# Designing a minibinder for a helix-turn-helix protein

The target is a helix-turn-helix domain-containing protein from the Sinorhizobium/Ensifer group.

Target sequence: MRHEPSPSEQFASMLEALKTDHGMTPTAIAKECGISRATVWRLTNGDSRQPSYEVGHRIERLWREKRR

Starting binder: SNANVEFVSSPATARRFLADLREAIRSLSSAEDIRAALERLLRKYFPDATIVVGMLEYGDPVGRVTESDGRRFTVAVDAEKHAIEMFPARPGQ

Folding the sequences together gives this model.
């Protein structure tokens, strides 16, 4: 059975992986993505509002870079 | 910024709260002073709510609010940038 996460759930998972799997601090994530630590918390903790296109792109790019 | 606050009981009240919070913290450099301002303004604008205000491990103030009609929201402040987020609380938060 397939589970299809929403875009906001996908971004929350990427941010959580940056923290737990790659040891990034909220400050470092905020700096790399051009957002505040308050926004990192909002996106990680399940507000259904998606980030802007630019911010979402930066989150995804950072996540991909850290996976390698 | 004009945050969407339609998830609260009174969006007009939330907008006034946010405006006052932005002004109040502009000159504060201490995370504890920002936390105190957050708590004071939450109690002023949401006097009938259950309010819990604390600090996260990086020193960023956070307030969790349950209004009398059961609506719940969170206010988080980046104490370094003075950036404010207000968003609905998830069930179980």

All structures and binding effects described here are computed predictions, not measurements.

## F87→Y

Is the binder swap F87→Y a help, a hindrance or neither for binding?

Neither, really, by prediction. On binder strand 4, F87 rests against target R42 and D47. Tyrosine adds a hydroxyl, hydrogen-bonds to target W41 and touches R42 and G46, while binder P88 takes over the D47 contact. The rearrangement brings no clear benefit, so the starting design remains the baseline, the best design so far.

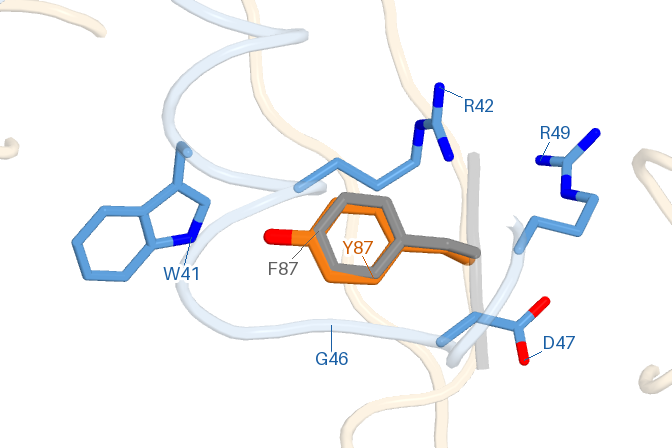
F87→Y near target W41, R42, G46 and D47, with the old side chain gray, the new one orange and target residues blue. These views use one predicted model apiece and draw its polar contacts as dashes; only those that persist from model to model count as bonds in the text.

## D60→E and A76→I

Does the variant with D60→E and A76→I gain or lose affinity against the baseline?

It loses predicted affinity. On binder strand 2, the longer E60 keeps the salt bridge to target R37. On strand 3, I76 presses against target A38 and W41, which alanine only grazes, but binder D78 loses its packing against R37. This variant alone cannot separate the swaps, and neither is kept.

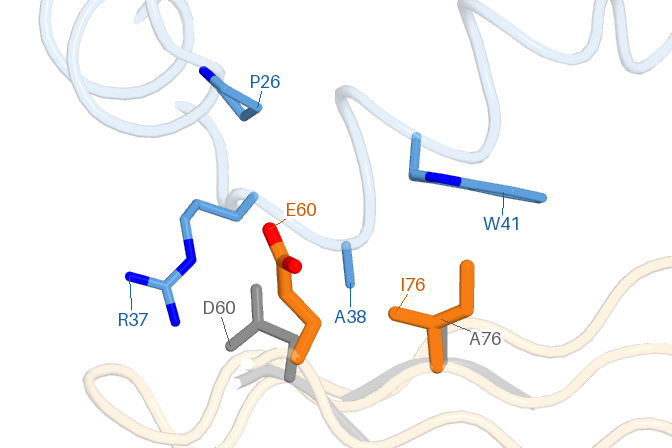
D60→E and A76→I with target P26, R37, A38 and W41.

## D78→A and F87→L

Would you estimate that D78→A with F87→L strengthens, weakens or preserves binding?

It weakens binding greatly, by this estimate. On binder strand 3, D78 touches target S36 and holds R37 through a salt bridge and a hydrogen bond to its backbone. Alanine can form neither bond, and leucine removes the aromatic ring beside target R42. Either loss could matter, but the variant cannot be placed reliably on the target and is dropped.

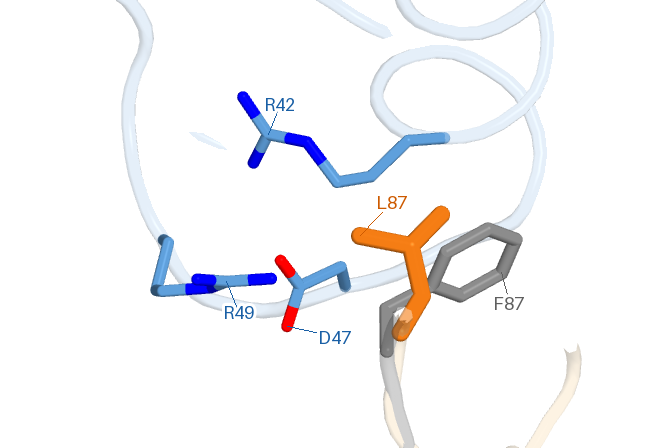
F87→L overlaid on the baseline pose, near target R42, D47 and R49.

## D78→S and A79→L

What is your verdict on D78→S with A79→L: help, hindrance or neither?

A major hindrance, the prediction says. Serine is polar but lacks the charge that pairs with target R37, while leucine adds bulk at a binder loop position that only brushes that arginine. No dependable complex emerges to show which matters more, and the baseline stands.

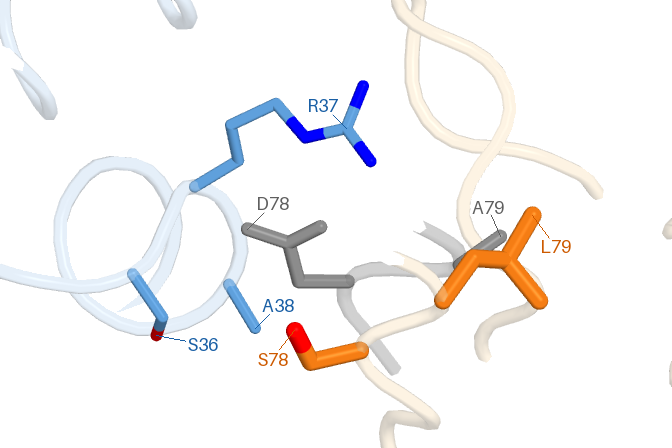
D78→S and A79→L beside target S36, R37 and A38.

## D60→E

Does D60→E on its own gain or lose affinity?

It loses heavily in predicted affinity and is set aside. Glutamate keeps the charge with which D60 engages target R37, yet the binding arrangement becomes uncertain, suggesting that side-chain length matters. The loss is milder when A76→I accompanies it, so that isoleucine may partly compensate.

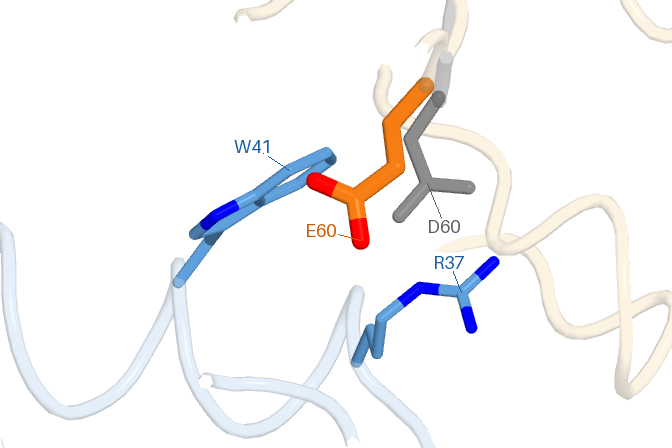
D60→E superimposed on the baseline pose, with target R37 and W41.

## T74→I

What is your best estimate: does T74→I strengthen, weaken or preserve binding?

It strengthens predicted binding. On binder strand 3, T74 has no consistent contact with the target. Isoleucine reaches target W41, and binder V62 now meets it too. Replacing a hydroxyl with a larger nonpolar group plausibly builds a better hydrophobic seat for the tryptophan, while keeping a branched shape that suits strands. This variant becomes the baseline.

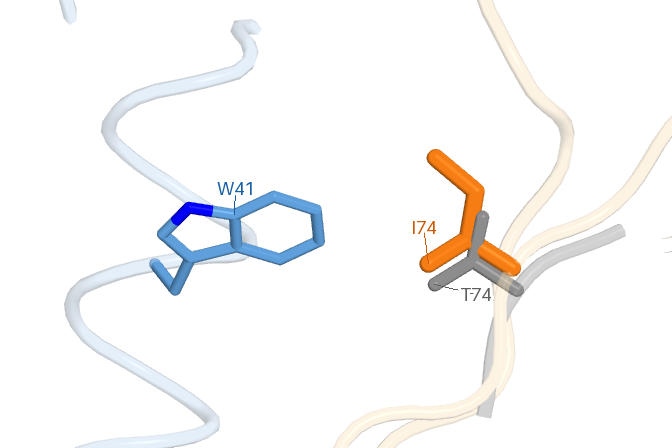
T74→I next to target W41.

## D60→S

Does D60→S help binding, hinder it or do neither?

It is predicted to hinder it severely. Serine is short and neutral, so it cannot replace the salt bridge from binder D60 to target R37. That loss is a likely cause, although there is no trustworthy bound structure to inspect. D60 stays.

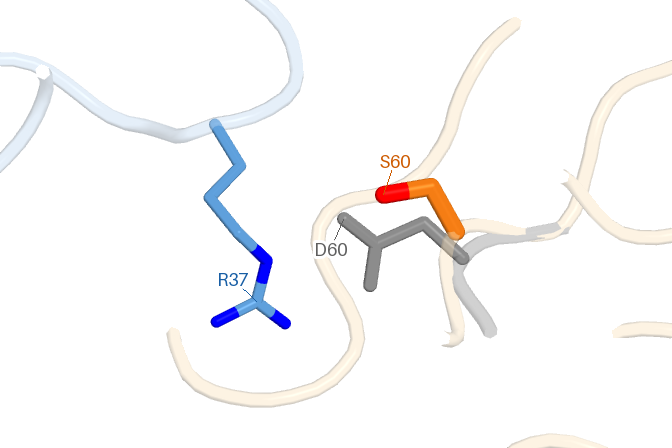
D60→S laid over the baseline pose beside target R37.

## E85→K

Compared with the baseline, does the E85→K variant gain or lose affinity?

It loses a great deal of computed affinity. On binder strand 4, E85 lies against target A38, hydrogen-bonds to T39 and forms a salt bridge with R42. Lysine reverses the charge and probably repels that arginine. The variant finds no convincing position on the target and is discarded.

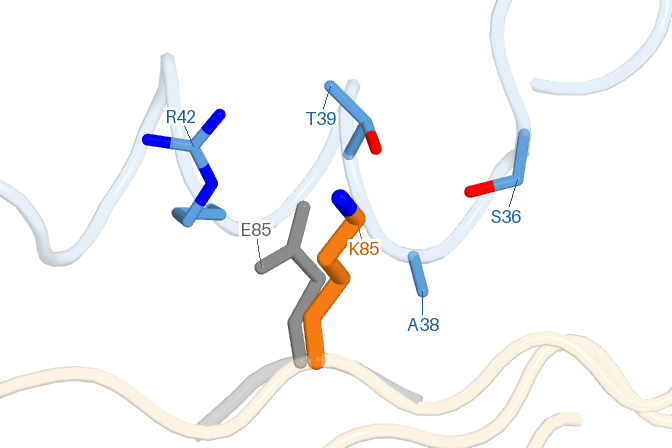
E85→K among target S36, A38, T39 and R42.

## E85→R

Would you expect E85→R to strengthen, weaken or preserve binding?

It weakens modelled binding sharply, again leaving the complex ill-defined. Arginine is a good hydrogen-bond donor, but it cannot stand in for a carboxylate facing target T39 and R42. Both positive replacements point to a preference for negative charge here, and E85 is retained.

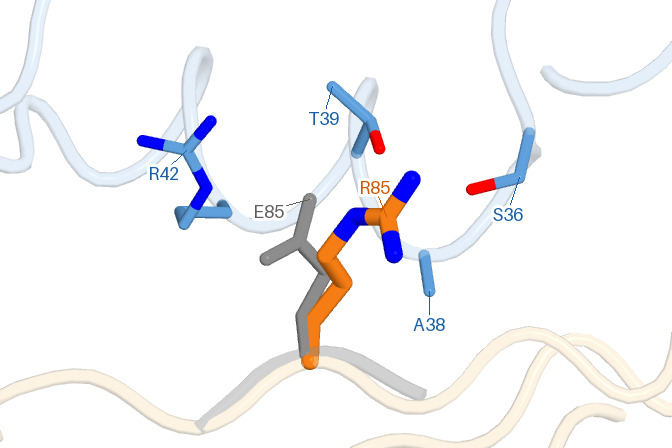
E85→R overlaid on the baseline pose, with target A38, T39 and R42.

## D78→E

How would you judge D78→E: a help, a hindrance or neither?

A large hindrance, as computed. E78 still touches target S36 and R37, but loses aspartate's salt bridge and hydrogen bond. Elsewhere, binder V62 leaves target W41, binder K81 leaves target S36, and binder M86 loses its backbone hydrogen bond to target R49. The extra methylene seems to disturb the wider fit, so D78 stays.

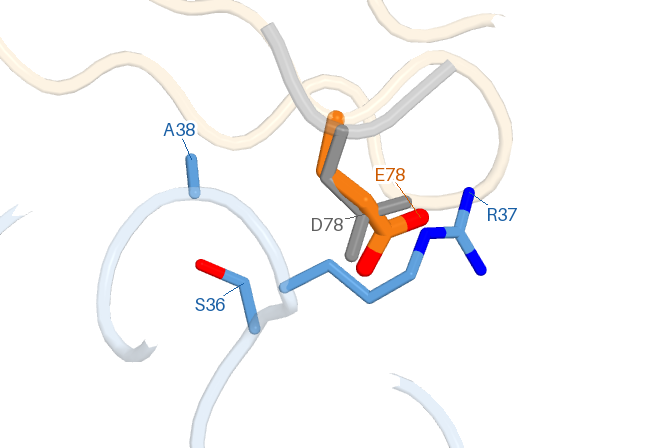
D78→E beside target S36, R37 and A38.

## E57→P

Is affinity gained or lost with E57→P?

It is lost, according to the prediction. Neither residue at this binder loop position contacts the target consistently, and neighboring Y58 even gains a contact with target R37. The contacts do not explain the decline, though proline may restrict the loop unfavorably. The swap is not kept.

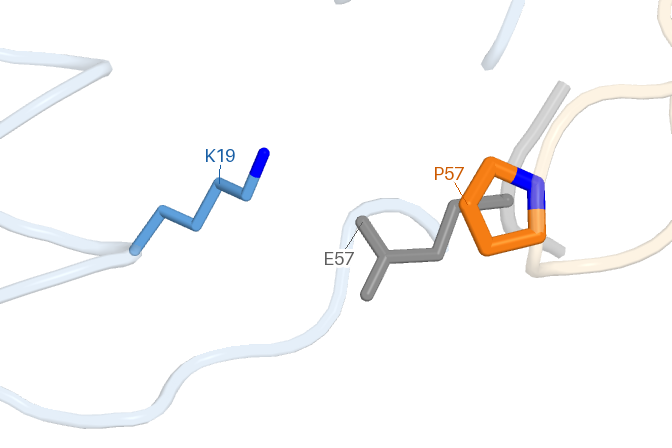
E57→P shown with target K19.

## L56→N

By your estimate, does L56→N strengthen, weaken or preserve binding?

It strengthens binding, by this estimate. On binder strand 1, asparagine lies against target W41 as leucine does. The gains appear next door: binder E57 now hydrogen-bonds to W41, and binder Y58 reaches target R37 and V40. The smaller, polar side chain may let this loop settle closer. N56 joins I74 in the baseline.

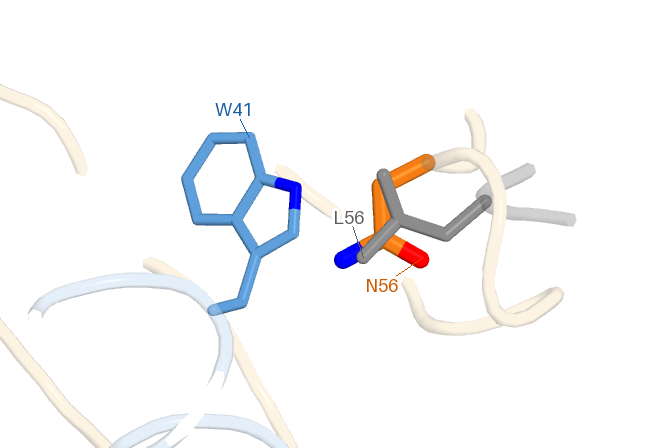
L56→N against target W41.

## D78→L and F87→N

Taken together, are D78→L and F87→N a help, a hindrance or neither?

A severe predicted hindrance, with no reliable binding geometry. Leucine resembles aspartate in shape but cannot make its polar bonds to target R37. Asparagine removes a ring that, in this baseline, touches target W41, R42 and D47. Neither swap can be singled out, and both are dropped.

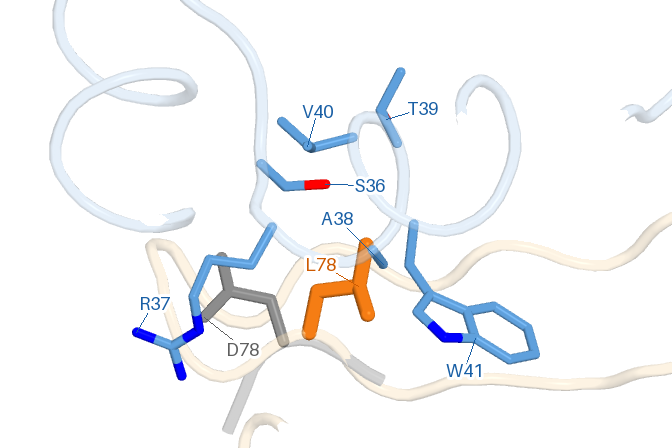
D78→L superimposed on the baseline pose, along target S36 through W41.

## D78→E on the N56 baseline

With binder N56 in place, does D78→E gain or lose affinity?

It again loses substantial predicted affinity. This time E78 keeps the salt bridge to target R37 and the hydrogen bond to its backbone. However, it leaves target S36, and binder K81 loses its hydrogen bond to the backbone of target I35. The longer acid apparently fits only at its neighbors' expense, so the baseline is unchanged.

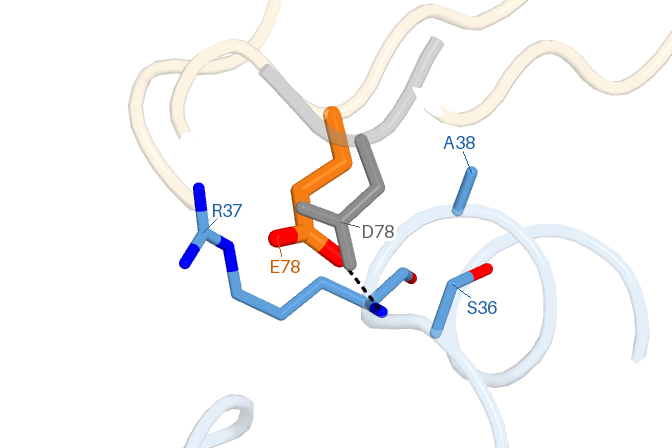
D78→E with target S36, R37 and A38.

## D60→E on the N56 baseline

Now that the binder carries N56 and I74, does D60→E strengthen, weaken or preserve binding?

It is still expected to weaken binding greatly, and the binder's placement is uncertain. The changes around target W41 do not rescue this swap. The salt bridge to target R37 seems best made at aspartate's shorter reach, and D60 remains.

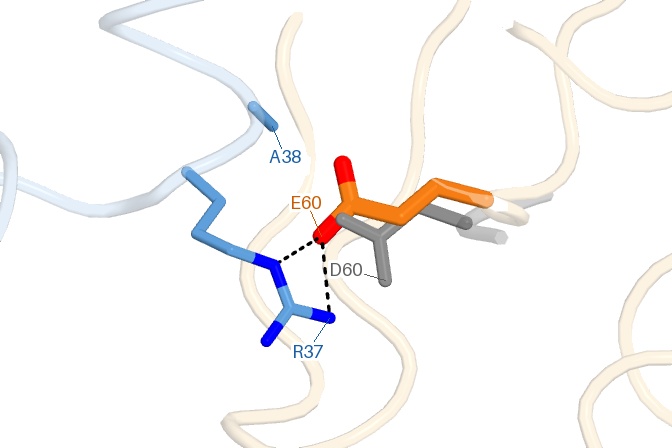
D60→E near target R37 and A38.

## F87→K

What is your verdict on F87→K: help, hindrance or neither?

A strong hindrance, in the prediction. Lysine might in principle pair with target D47, but it gives up the flat ring against target W41 and R42 and brings positive charge near that arginine. Without a credible complex, these remain possible causes. The swap is discarded.

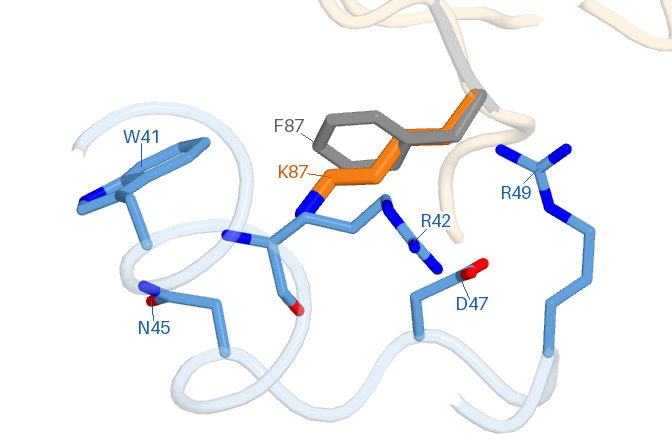
F87→K laid over the baseline pose, near target W41, R42, D47 and R49.

## E80→D and F87→Y

Does the variant combining E80→D and F87→Y gain or lose affinity?

It gains predicted affinity. In a binder loop, the shorter D80 keeps the salt bridge to target R37 and also nestles against it. Y87 stays on target R42 but lacks phenylalanine's contacts with W41 and D47, and binder I74 also leaves W41.

A closer fit at R37 may outweigh those losses. Still, E80→D is never tried alone, and the neutral result for F87→Y comes from a different baseline, so the credit belongs to the pair. Both enter the baseline.

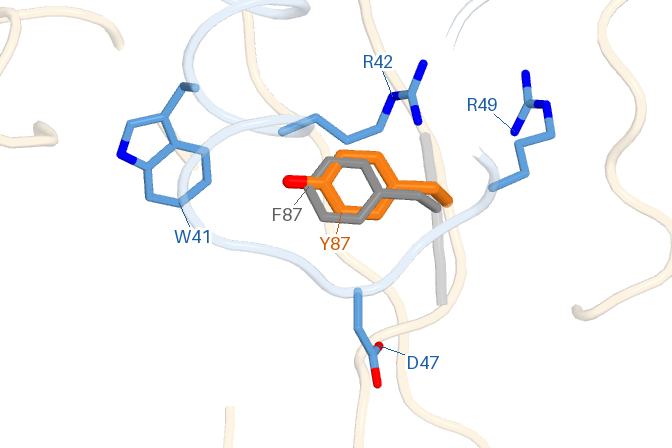
F87→Y with target W41, R42, D47 and R49.

## Y87→R

What would you estimate for Y87→R: stronger, weaker or preserved binding?

Far weaker, by this estimate, with no well-defined complex. Arginine replaces the ring lying against target R42 with a like charge. As with lysine, repulsion, lost aromatic packing or both could be responsible. Y87 stays.

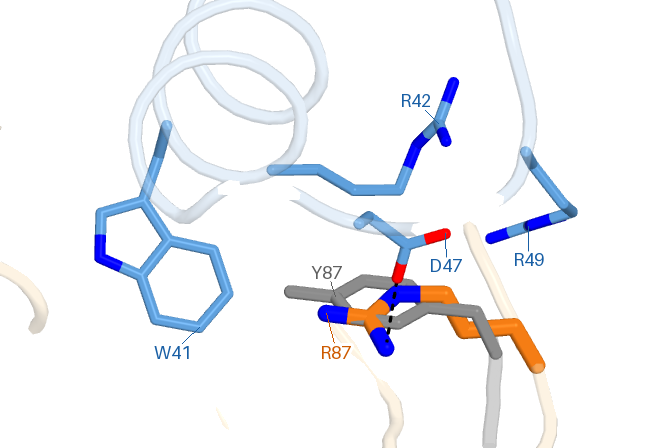
Y87→R overlaid on the baseline pose, beside target W41, R42, D47 and R49.

## What this target wants from a binder

The best design carries L56→N, T74→I, E80→D and F87→Y. It is predicted to bind far better than the start, and its interface is modelled with confidence.

Final binder: SNANVEFVSSPATARRFLADLREAIRSLSSAEDIRAALERLLRKYFPDATIVVGMNEYGDPVGRVTESDGRRFIVAVDADKHAIEMYPARPGQ

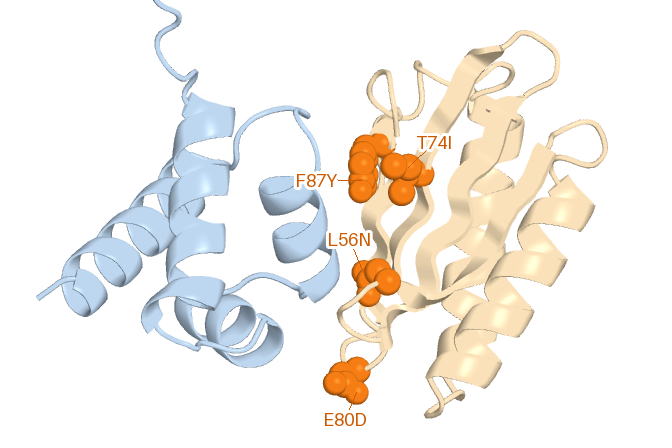
The final complex, with the target pale blue, the binder pale orange and side chains that differ from the start as orange spheres.

The predictions favor short acidic side chains around target R37, supplied by binder D60, D78 and D80. At 60 and 78, charge alone appears insufficient, since even glutamate fares poorly. Either acid forms the salt bridge at 80, where the case for aspartate rests on a paired swap.

Near target R42, they favor an acid at binder position 85, which also hydrogen-bonds to target T39, and an aromatic ring at 87, either phenylalanine or tyrosine. Binder K81 and R90 add hydrogen bonds to the target backbone, though neither is varied.

Around target W41, they favor a mix of nonpolar packing and polar contacts. Binder N56, Y58, V62 and A76 touch the tryptophan, and E57 hydrogen-bonds to it. Asparagine at 56 and isoleucine at 74 each improve predicted binding, perhaps partly through their neighbors, since the direct contact from I74 does not persist in the final design.

The predictions argue against lengthening or neutralizing binder D60 or D78, placing lysine or arginine at 85 or 87, and putting proline at 57.